# Minibinder design against a PRORP repeat region

The target was the pentacotripeptide-repeat region of a PRORP domain-containing protein from Spermatophyta.

Target sequence: MEFYTTLVQGAMIGYTPDGMEIAQDTLQKMTARGWFLNPRIGSELLTAASGETFGGFTTANYIWDTLQSRGIVPMSSAVEAYYKGLKERDIPENDPRLSQVTRVVNNLQRRFASGRPM

Starting binder: SFEGLSPGGKMAVLQRGLNQVKAYMIVLRPLNRQRFKAEKRLRKAQREAAENDTGEVQRKIRAAQAEIAAIDKVVAKLSVPNNAIARFVLDHLN

In silico complex, binder last:
């Protein structure tokens, strides 16, 4: 596990096409093994890929899309890190991805808010 | 050669490769942080130019673009050996 998560981060950090290909191949192997079915692992990778020390944001988008397609709900901290990453990159307000992520953030906030279920 | 190593020997080689990738990340992270900040300055200056395009604003744009280009050049050079090591490790984990 640690090998794969480190390889993803190390390969994508340079923004090169070859590095992004290596990162994508690594993620495909992790997905084939079902490791994204563990919300903690997917959340760790999403948080790391969303940070200002990783460029391109393509890997963060891939991780997000994989989690969504598998019906895996990331930890709220990872969702907020991804949302912050999108906002810091000045994504247009009408961007469908930003709208989707905003809805997820709002839904998670409702689930963790005090009070009765919705 | 790698193929002739024991399972423990192979794992030791792979662990050393992974540690080298970690070492490259230590150097690359601050460069990426600098690039991220330069991109934010560039976007800000481009918005300022859209409102009032002055010689000073154009100098800010050119300076940010030059900083990004310089960082990209260094990152590209460091990424060559890092990518080779990462590919090797990936190919031998399965």
């Amino acid at each position: 596990m640690e090998f794969y998560t480190t390889l993803v981060q190390g390969a994508m950090i340079g923004y090169t096409p070859d590095g992004m290909e290596i990162a994508q191949d690594t993620l495909q192997k992790m997905t084939a093994r079902g490791w994204f079915l563990n919300p903690r692992i997917g959340s760790e990778l999403l948080t790391a890929a969303s940070g200002e020390t990783f460029g391109g944001f393509t890997t963060a988008n891939y991780i997000w899309d994989t989690l969504q397609s598998r019906g895996i709900v990331p930890m709220s901290s990872a969702v907020e890190a991804y949302y912050k990453g999108l906002k810091e990159r000045d994504i247009p307000e009408n961007d469908p991805r930003l709208s989707q992520v905003t809805r997820v953030v709002n839904n998670l906030q409702r689930r963790f808010a005090s009070g009765r279920p919705m | 050669s790698f193929e002739g190593l024991s399972p423990g020997g192979k794992m030791a080689v792979l662990q050393r490769g992974l540690n080298q990738v970690k070492a490259y990340m230590i150097v690359l992270r601050p460069l990426n942080r600098q690039r991220f900040k330069a991109e934010k300055r560039l976007r800000k200056a481009q918005r300022e130019a859209a409102e009032n395009d002055t010689g000073e604003v154009q100098r800010k744009i050119r300076a940010a673009q030059a900083e990004i280009a310089a960082i990209d050049k260094v990152v590209a050079k460091l990424s060559v050996p890092n990518n080779a090591i990462a590919r090797f490790v990936l190919d031998h984990l399965n």

All structures and effects on binding here are a prediction model's presumably reasonable guesses, and none was measured.

## The central helix contacts

Step 1 made the binder substitutions L18D/R35K. L18, on helix 1, had packed against target F3, T6 and L7, and R35 against target Y15. The variant was expected to be a far weaker binder than the start, which remained the current lead. It could not be placed reliably on the target, plausibly because burying aspartate against hydrophobic side chains is costly.

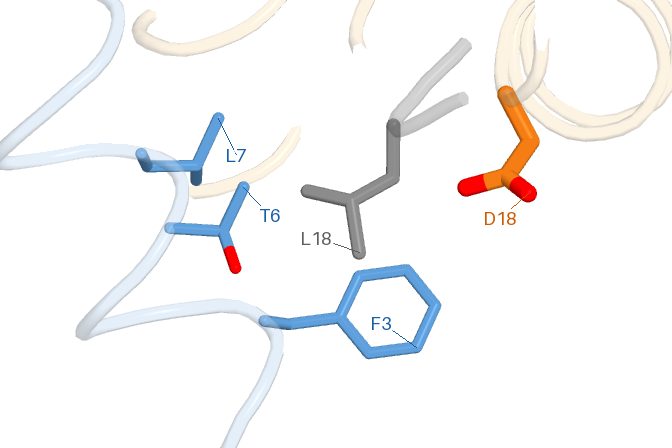
L18D laid onto the earlier pose, with the old side chain gray, the new one orange and target F3, T6 and L7 blue. The close-ups each come from a single predicted structure, whose polar contacts are dashed; the text counts only contacts that most of the models share.

In step 2, M11P/A86L changed a methionine resting on target F3 and a helix 2 alanine that grazed target L7 and I22. Expected affinity was about the same, and the pair was not kept. P11 made no lasting contact, while L86 packed against target L7, G10, A11 and I22. A gain at one site may have offset a loss at the other.

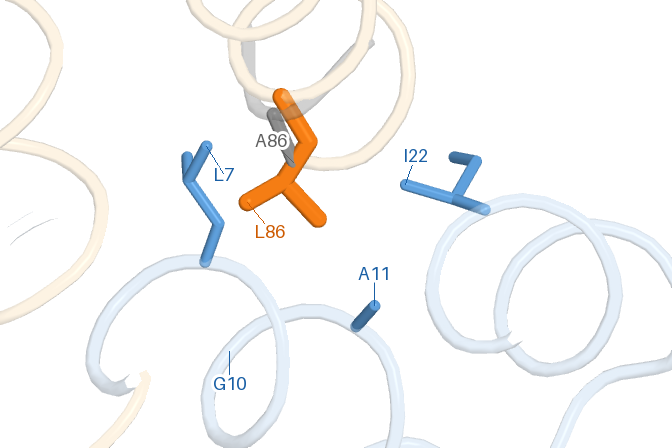
A86L beside target L7, G10, A11 and I22.

Step 3, L18V/A86Y, shortened the leucine lying on target F3, T6 and L7 and enlarged the alanine near target L7 and I22. This was expected to reduce affinity greatly and was dropped. No dependable binding arrangement emerged, so lost packing and crowding were both possible causes.

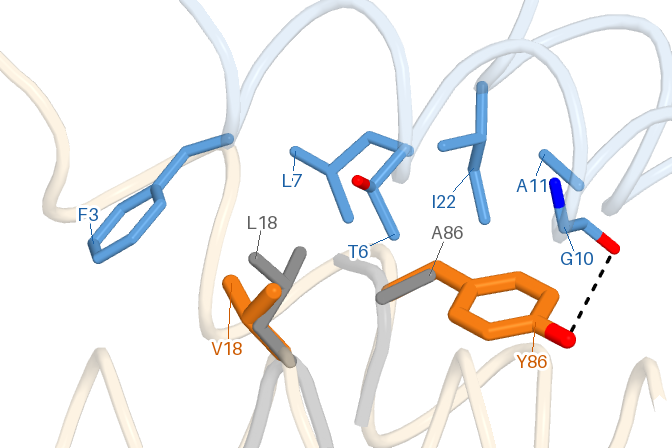
L18V/A86Y with target F3, T6, L7, G10, A11 and I22.

Step 4 tried F36L/A86Y, changing the same alanine along with a phenylalanine that lay against target E52, E88 and R89. The result, expected to be a much weaker binder, was discarded. L36 only brushed target T53. Y86 packed against target G10, A11 and I22 and hydrogen-bonded to the G10 backbone, but binder N32 lost its bonds to the target backbone. The bulky tyrosine may have shifted the binder.

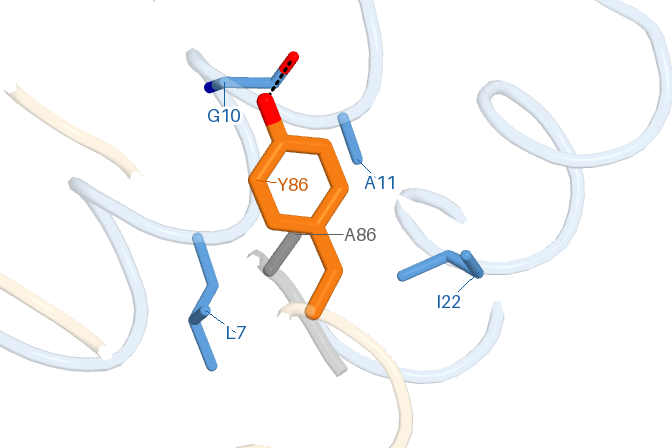
A86Y among target L7, G10, A11 and I22.

Step 5 introduced V21Q/R87H. Binder V21 had covered target G10, while R87 packed against target I22 and formed a salt bridge with D25. A large drop in affinity was expected, and the current lead stood. The complex could not be modelled with confidence. A polar group in a snug site, or the loss of arginine's charge and reach, could have been responsible.

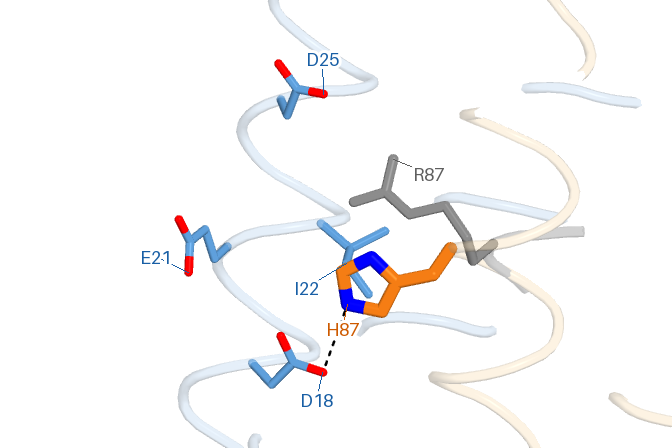
R87H near target D18, E21, I22 and D25.

In step 6, L14W/N83Q replaced a leucine touching target F3 and an asparagine that hydrogen-bonded to target T16 and touched I22. The pair was expected to reduce affinity and was left behind. Both new residues retained those contacts, and Q83 also reached target D18 and G19, but binder Q15 came off target F3. Either larger side chain may have fitted less comfortably.

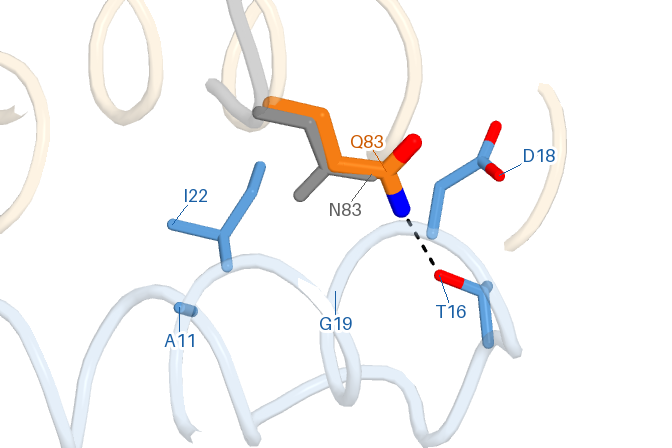
N83Q with target T16, D18, G19 and I22.

## Around target I13 and the flanking patches

Step 7, L28R/R29E, altered binder neighbors that both touched target I13, with R29 also reaching target T53. Expected affinity hardly moved, so neither was retained. R28 packed against target I13 and G14 and bonded to the I13 backbone, while E29 kept only T53. Binder R33 lost its salt bridge to target E52, perhaps cancelling any gain.

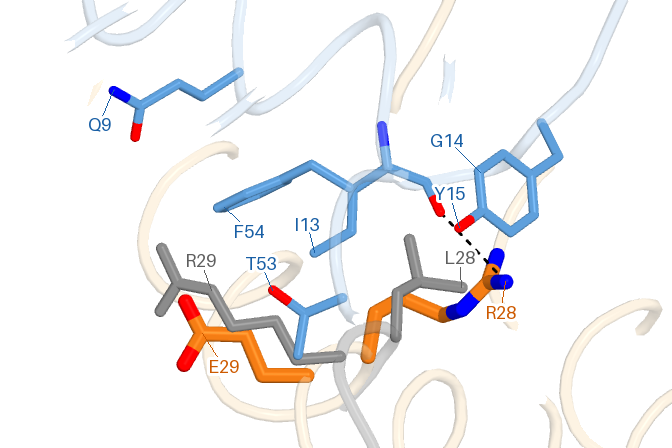
L28R/R29E near target I13, G14 and T53.

Step 8 replaced the same partners of target I13 with L28Y/R29Q. This was expected to be a comparable binder, and the current lead stayed. Y28 lay against target I13 and G14, and Q29 against T53. These binder positions appeared to tolerate varied chemistry.

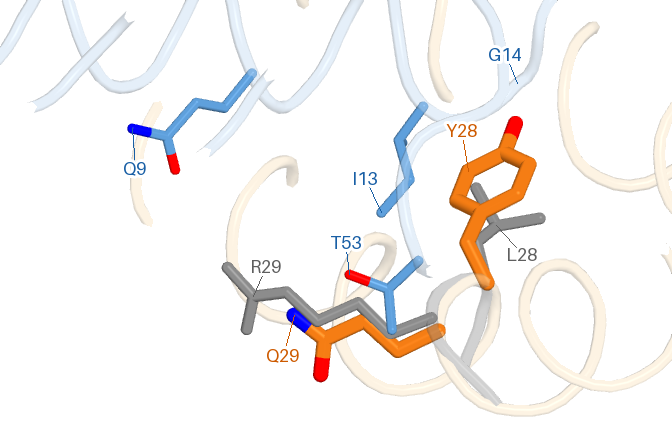
L28Y/R29Q beside target Q9, I13, G14 and T53.

Step 9 was Q15R/L28M, at binder residues touching target F3 and I13, respectively. It was expected to enhance affinity and became the current lead. Both contacts persisted, R15 added a salt bridge to target E2, and binder Y24 settled against I13. Charge pairing, methionine's flexible fit, or both could have helped.

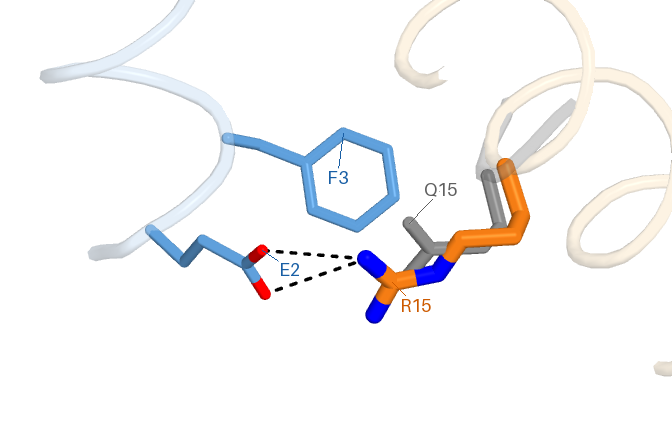
Q15R with target E2 and F3.

Step 10, M28L/N83A, restored leucine against target I13 and removed the amide bonded to target T16. The variant was expected to be a weaker binder and was rejected. L28 still touched I13, though binder Y24 no longer did, and A83 merely skimmed target D18 and I22. The missing hydrogen bond was a likely cost, although the reversal may also have mattered.

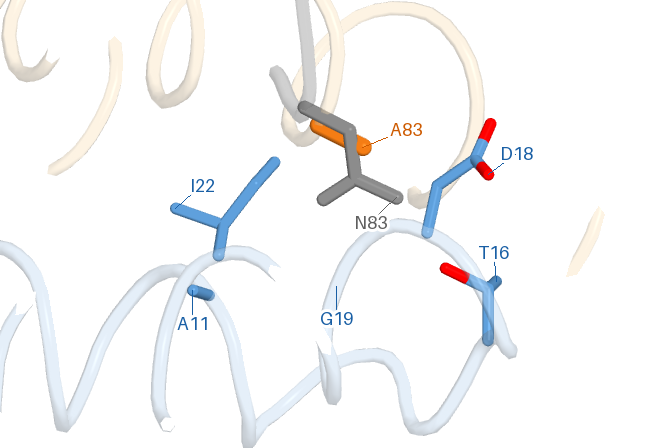
N83A near target T16, D18 and I22.

In step 11, Q20L/F36Q changed a glutamine with no persistent target contact and the phenylalanine resting on target E52 and R89. This design was expected to be a stronger binder, and both substitutions were carried forward. Neither new residue engaged the target steadily, and binder R29 and N32 let go of target T53. The contacts did not explain the gain, though leucine might have stabilized helix 1.

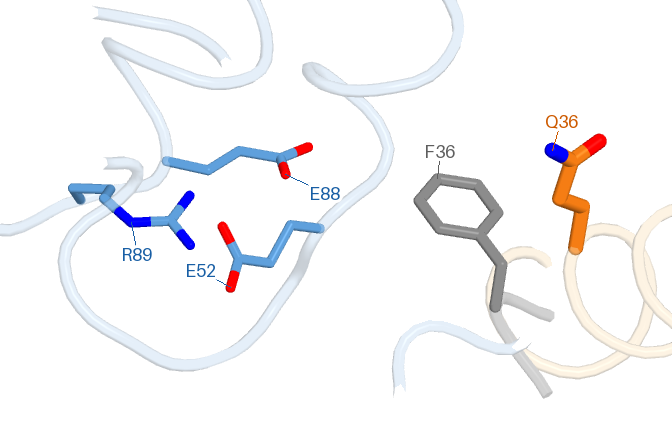
F36Q with target E52, E88 and R89.

Step 12 tested M25I/L90W. Binder M25 had spanned target Q9, G10 and I13, while L90 packed against target Y4, L7, D25 and T26 and bonded through its backbone to K29. Affinity was expected to fall, so the current lead held. I25 did not reach target I13. W90 hydrogen-bonded to target T26 but gave up Y4 and L7. The original shapes probably suited these hydrophobic surfaces better.

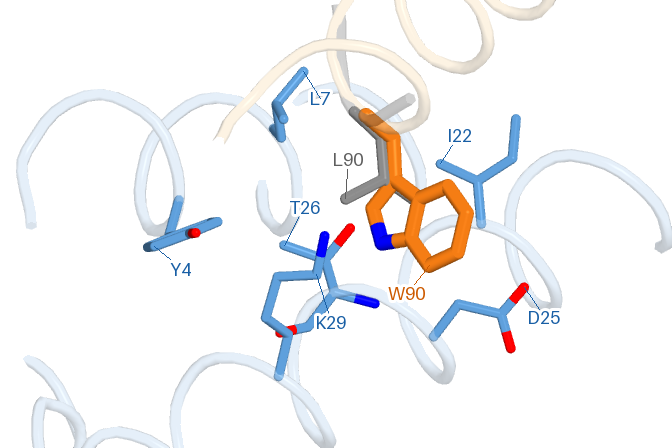
L90W among target Y4, L7, D25, T26 and K29.

Step 13, M11Y/R43Y, replaced the methionine on target F3 and an arginine that by then had no consistent target partner. It was expected to give a weaker binder and was not adopted. Y11 still touched F3 and Y43 stayed unengaged, while the backbone of binder L93 lost a hydrogen bond to target K29. The substituted sites offered no clear cause.

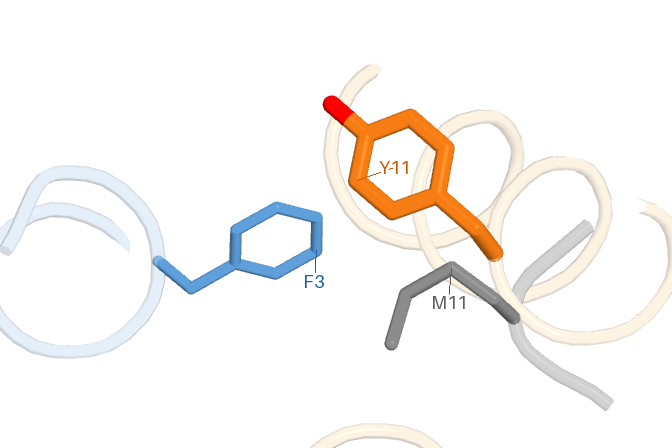
M11Y beside target F3.

Step 14, R29M/R43H, exchanged an arginine that grazed target I13 and the same unpartnered arginine. This was expected to reduce affinity and was set aside. The contacts were unchanged and gave no explanation, although less positive charge might have weakened longer-range attraction to acidic target residues.

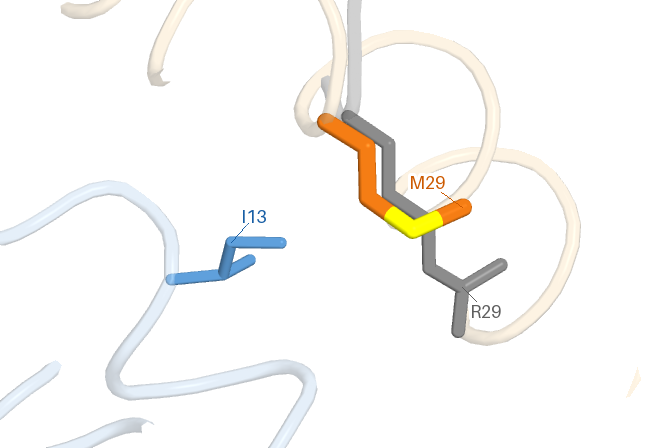
R29M beside target I13.

## The polar contacts of helix 2

Step 15 made N82Y/R87Y. Binder N82 had hydrogen-bonded to the backbone of target G10, and R87 had paired with target D25 while lying across I22. The variant was expected to be a far weaker binder and was dropped. Y82 bonded instead to the backbone of target L7 and A11, and Y87 kept I22 without the salt bridge. Binder N32 and N83 also lost their hydrogen bonds, suggesting that the rings disturbed the surrounding fit.

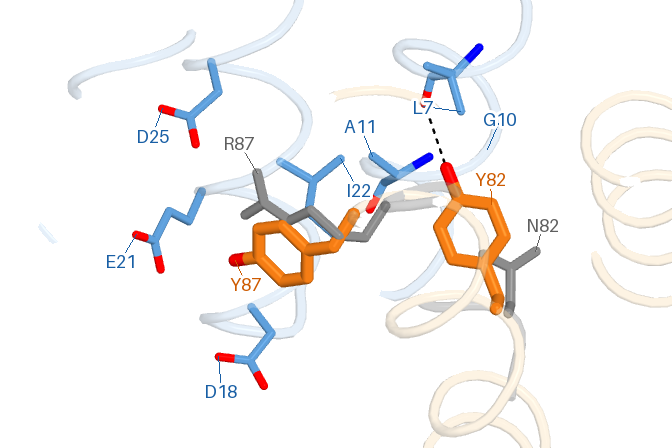
N82Y/R87Y with target L7, G10, A11, I22 and D25.

In step 16, V75L/N83D changed the valine on target G14 and the asparagine that bonded to target T16 and touched I22. The pair was expected to enhance affinity and joined the current lead. L75 had no stable target contact. D83 kept the T16 bond despite the nearby negative charge of target D18, and binder A86 and L90 now packed against I22. Aspartate may have accepted that bond more strongly while preserving asparagine's size, but its effect was not isolated.

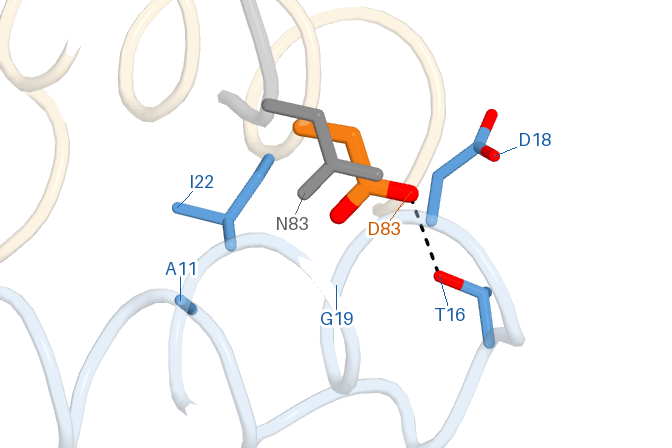
N83D near target T16, D18 and I22.

Step 17, L18I/N82W, altered the leucine on target F3, T6 and L7 and the asparagine bonded to target G10. It was expected to reduce affinity sharply and was not kept. I18 retained the leucine's partners, whereas W82 found no lasting contact and binder V21 slipped from G10 to T6. This pointed toward position 82, though isoleucine's branching may have contributed.

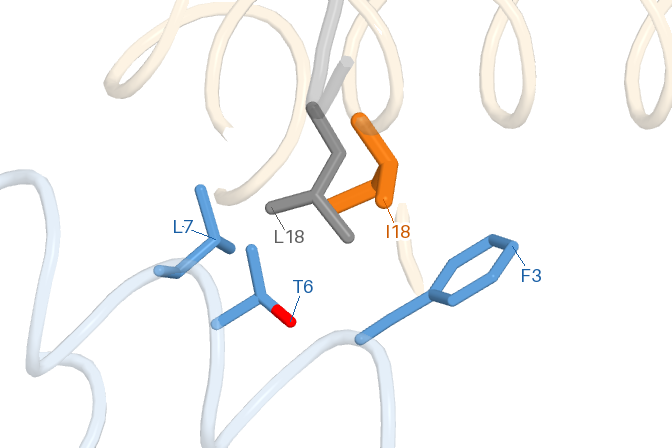
L18I against target F3, T6 and L7.

## The whole interface

The best design came from step 16 and carried Q15R/Q20L/L28M/F36Q/V75L/N83D. It was expected to be a far stronger binder than the start, and its interface was predicted with confidence.

Final binder: SFEGLSPGGKMAVLRRGLNLVKAYMIVMRPLNRQRQKAEKRLRKAQREAAENDTGEVQRKIRAAQAEIAAIDKVLAKLSVPNDAIARFVLDHLN

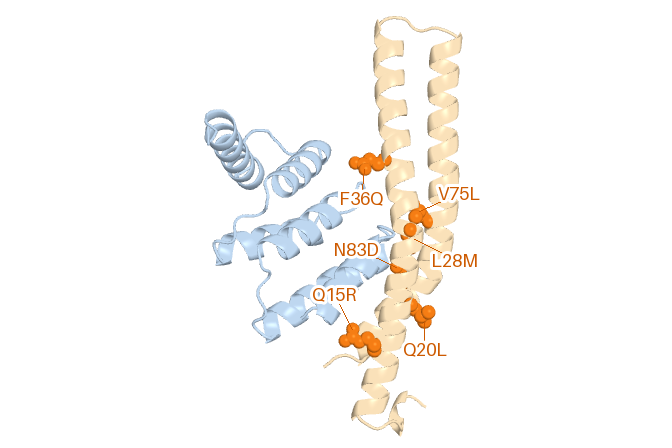
The final complex, with the target pale blue, the binder pale orange and side chains that differ from the start as orange spheres.

Because substitutions came in pairs, preferences at single positions remained inferences. The predictions favored a hydrophobic binder face, with L18, V89 and L93 around target F3, V21 on target G10, M25 and M28 on target I13, and L90 beside target I22 and T26. They also favored well-fitted polar groups: binder N82 bonding to the target G10 backbone, a short acceptor such as D83 for target T16, and R87 opposite acidic target E21 and D25. Arginine at binder position 15 accompanied a gain, position 28 tolerated variety, and the aromatic contact at 36 was dispensable.

The predictions disfavored designs with a charged or beta-branched residue at binder position 18, large rings at 82, 86 or 90, or a replacement for arginine at 43 or 87. New contacts from a bulky side chain generally did not make up for disturbing the existing fit.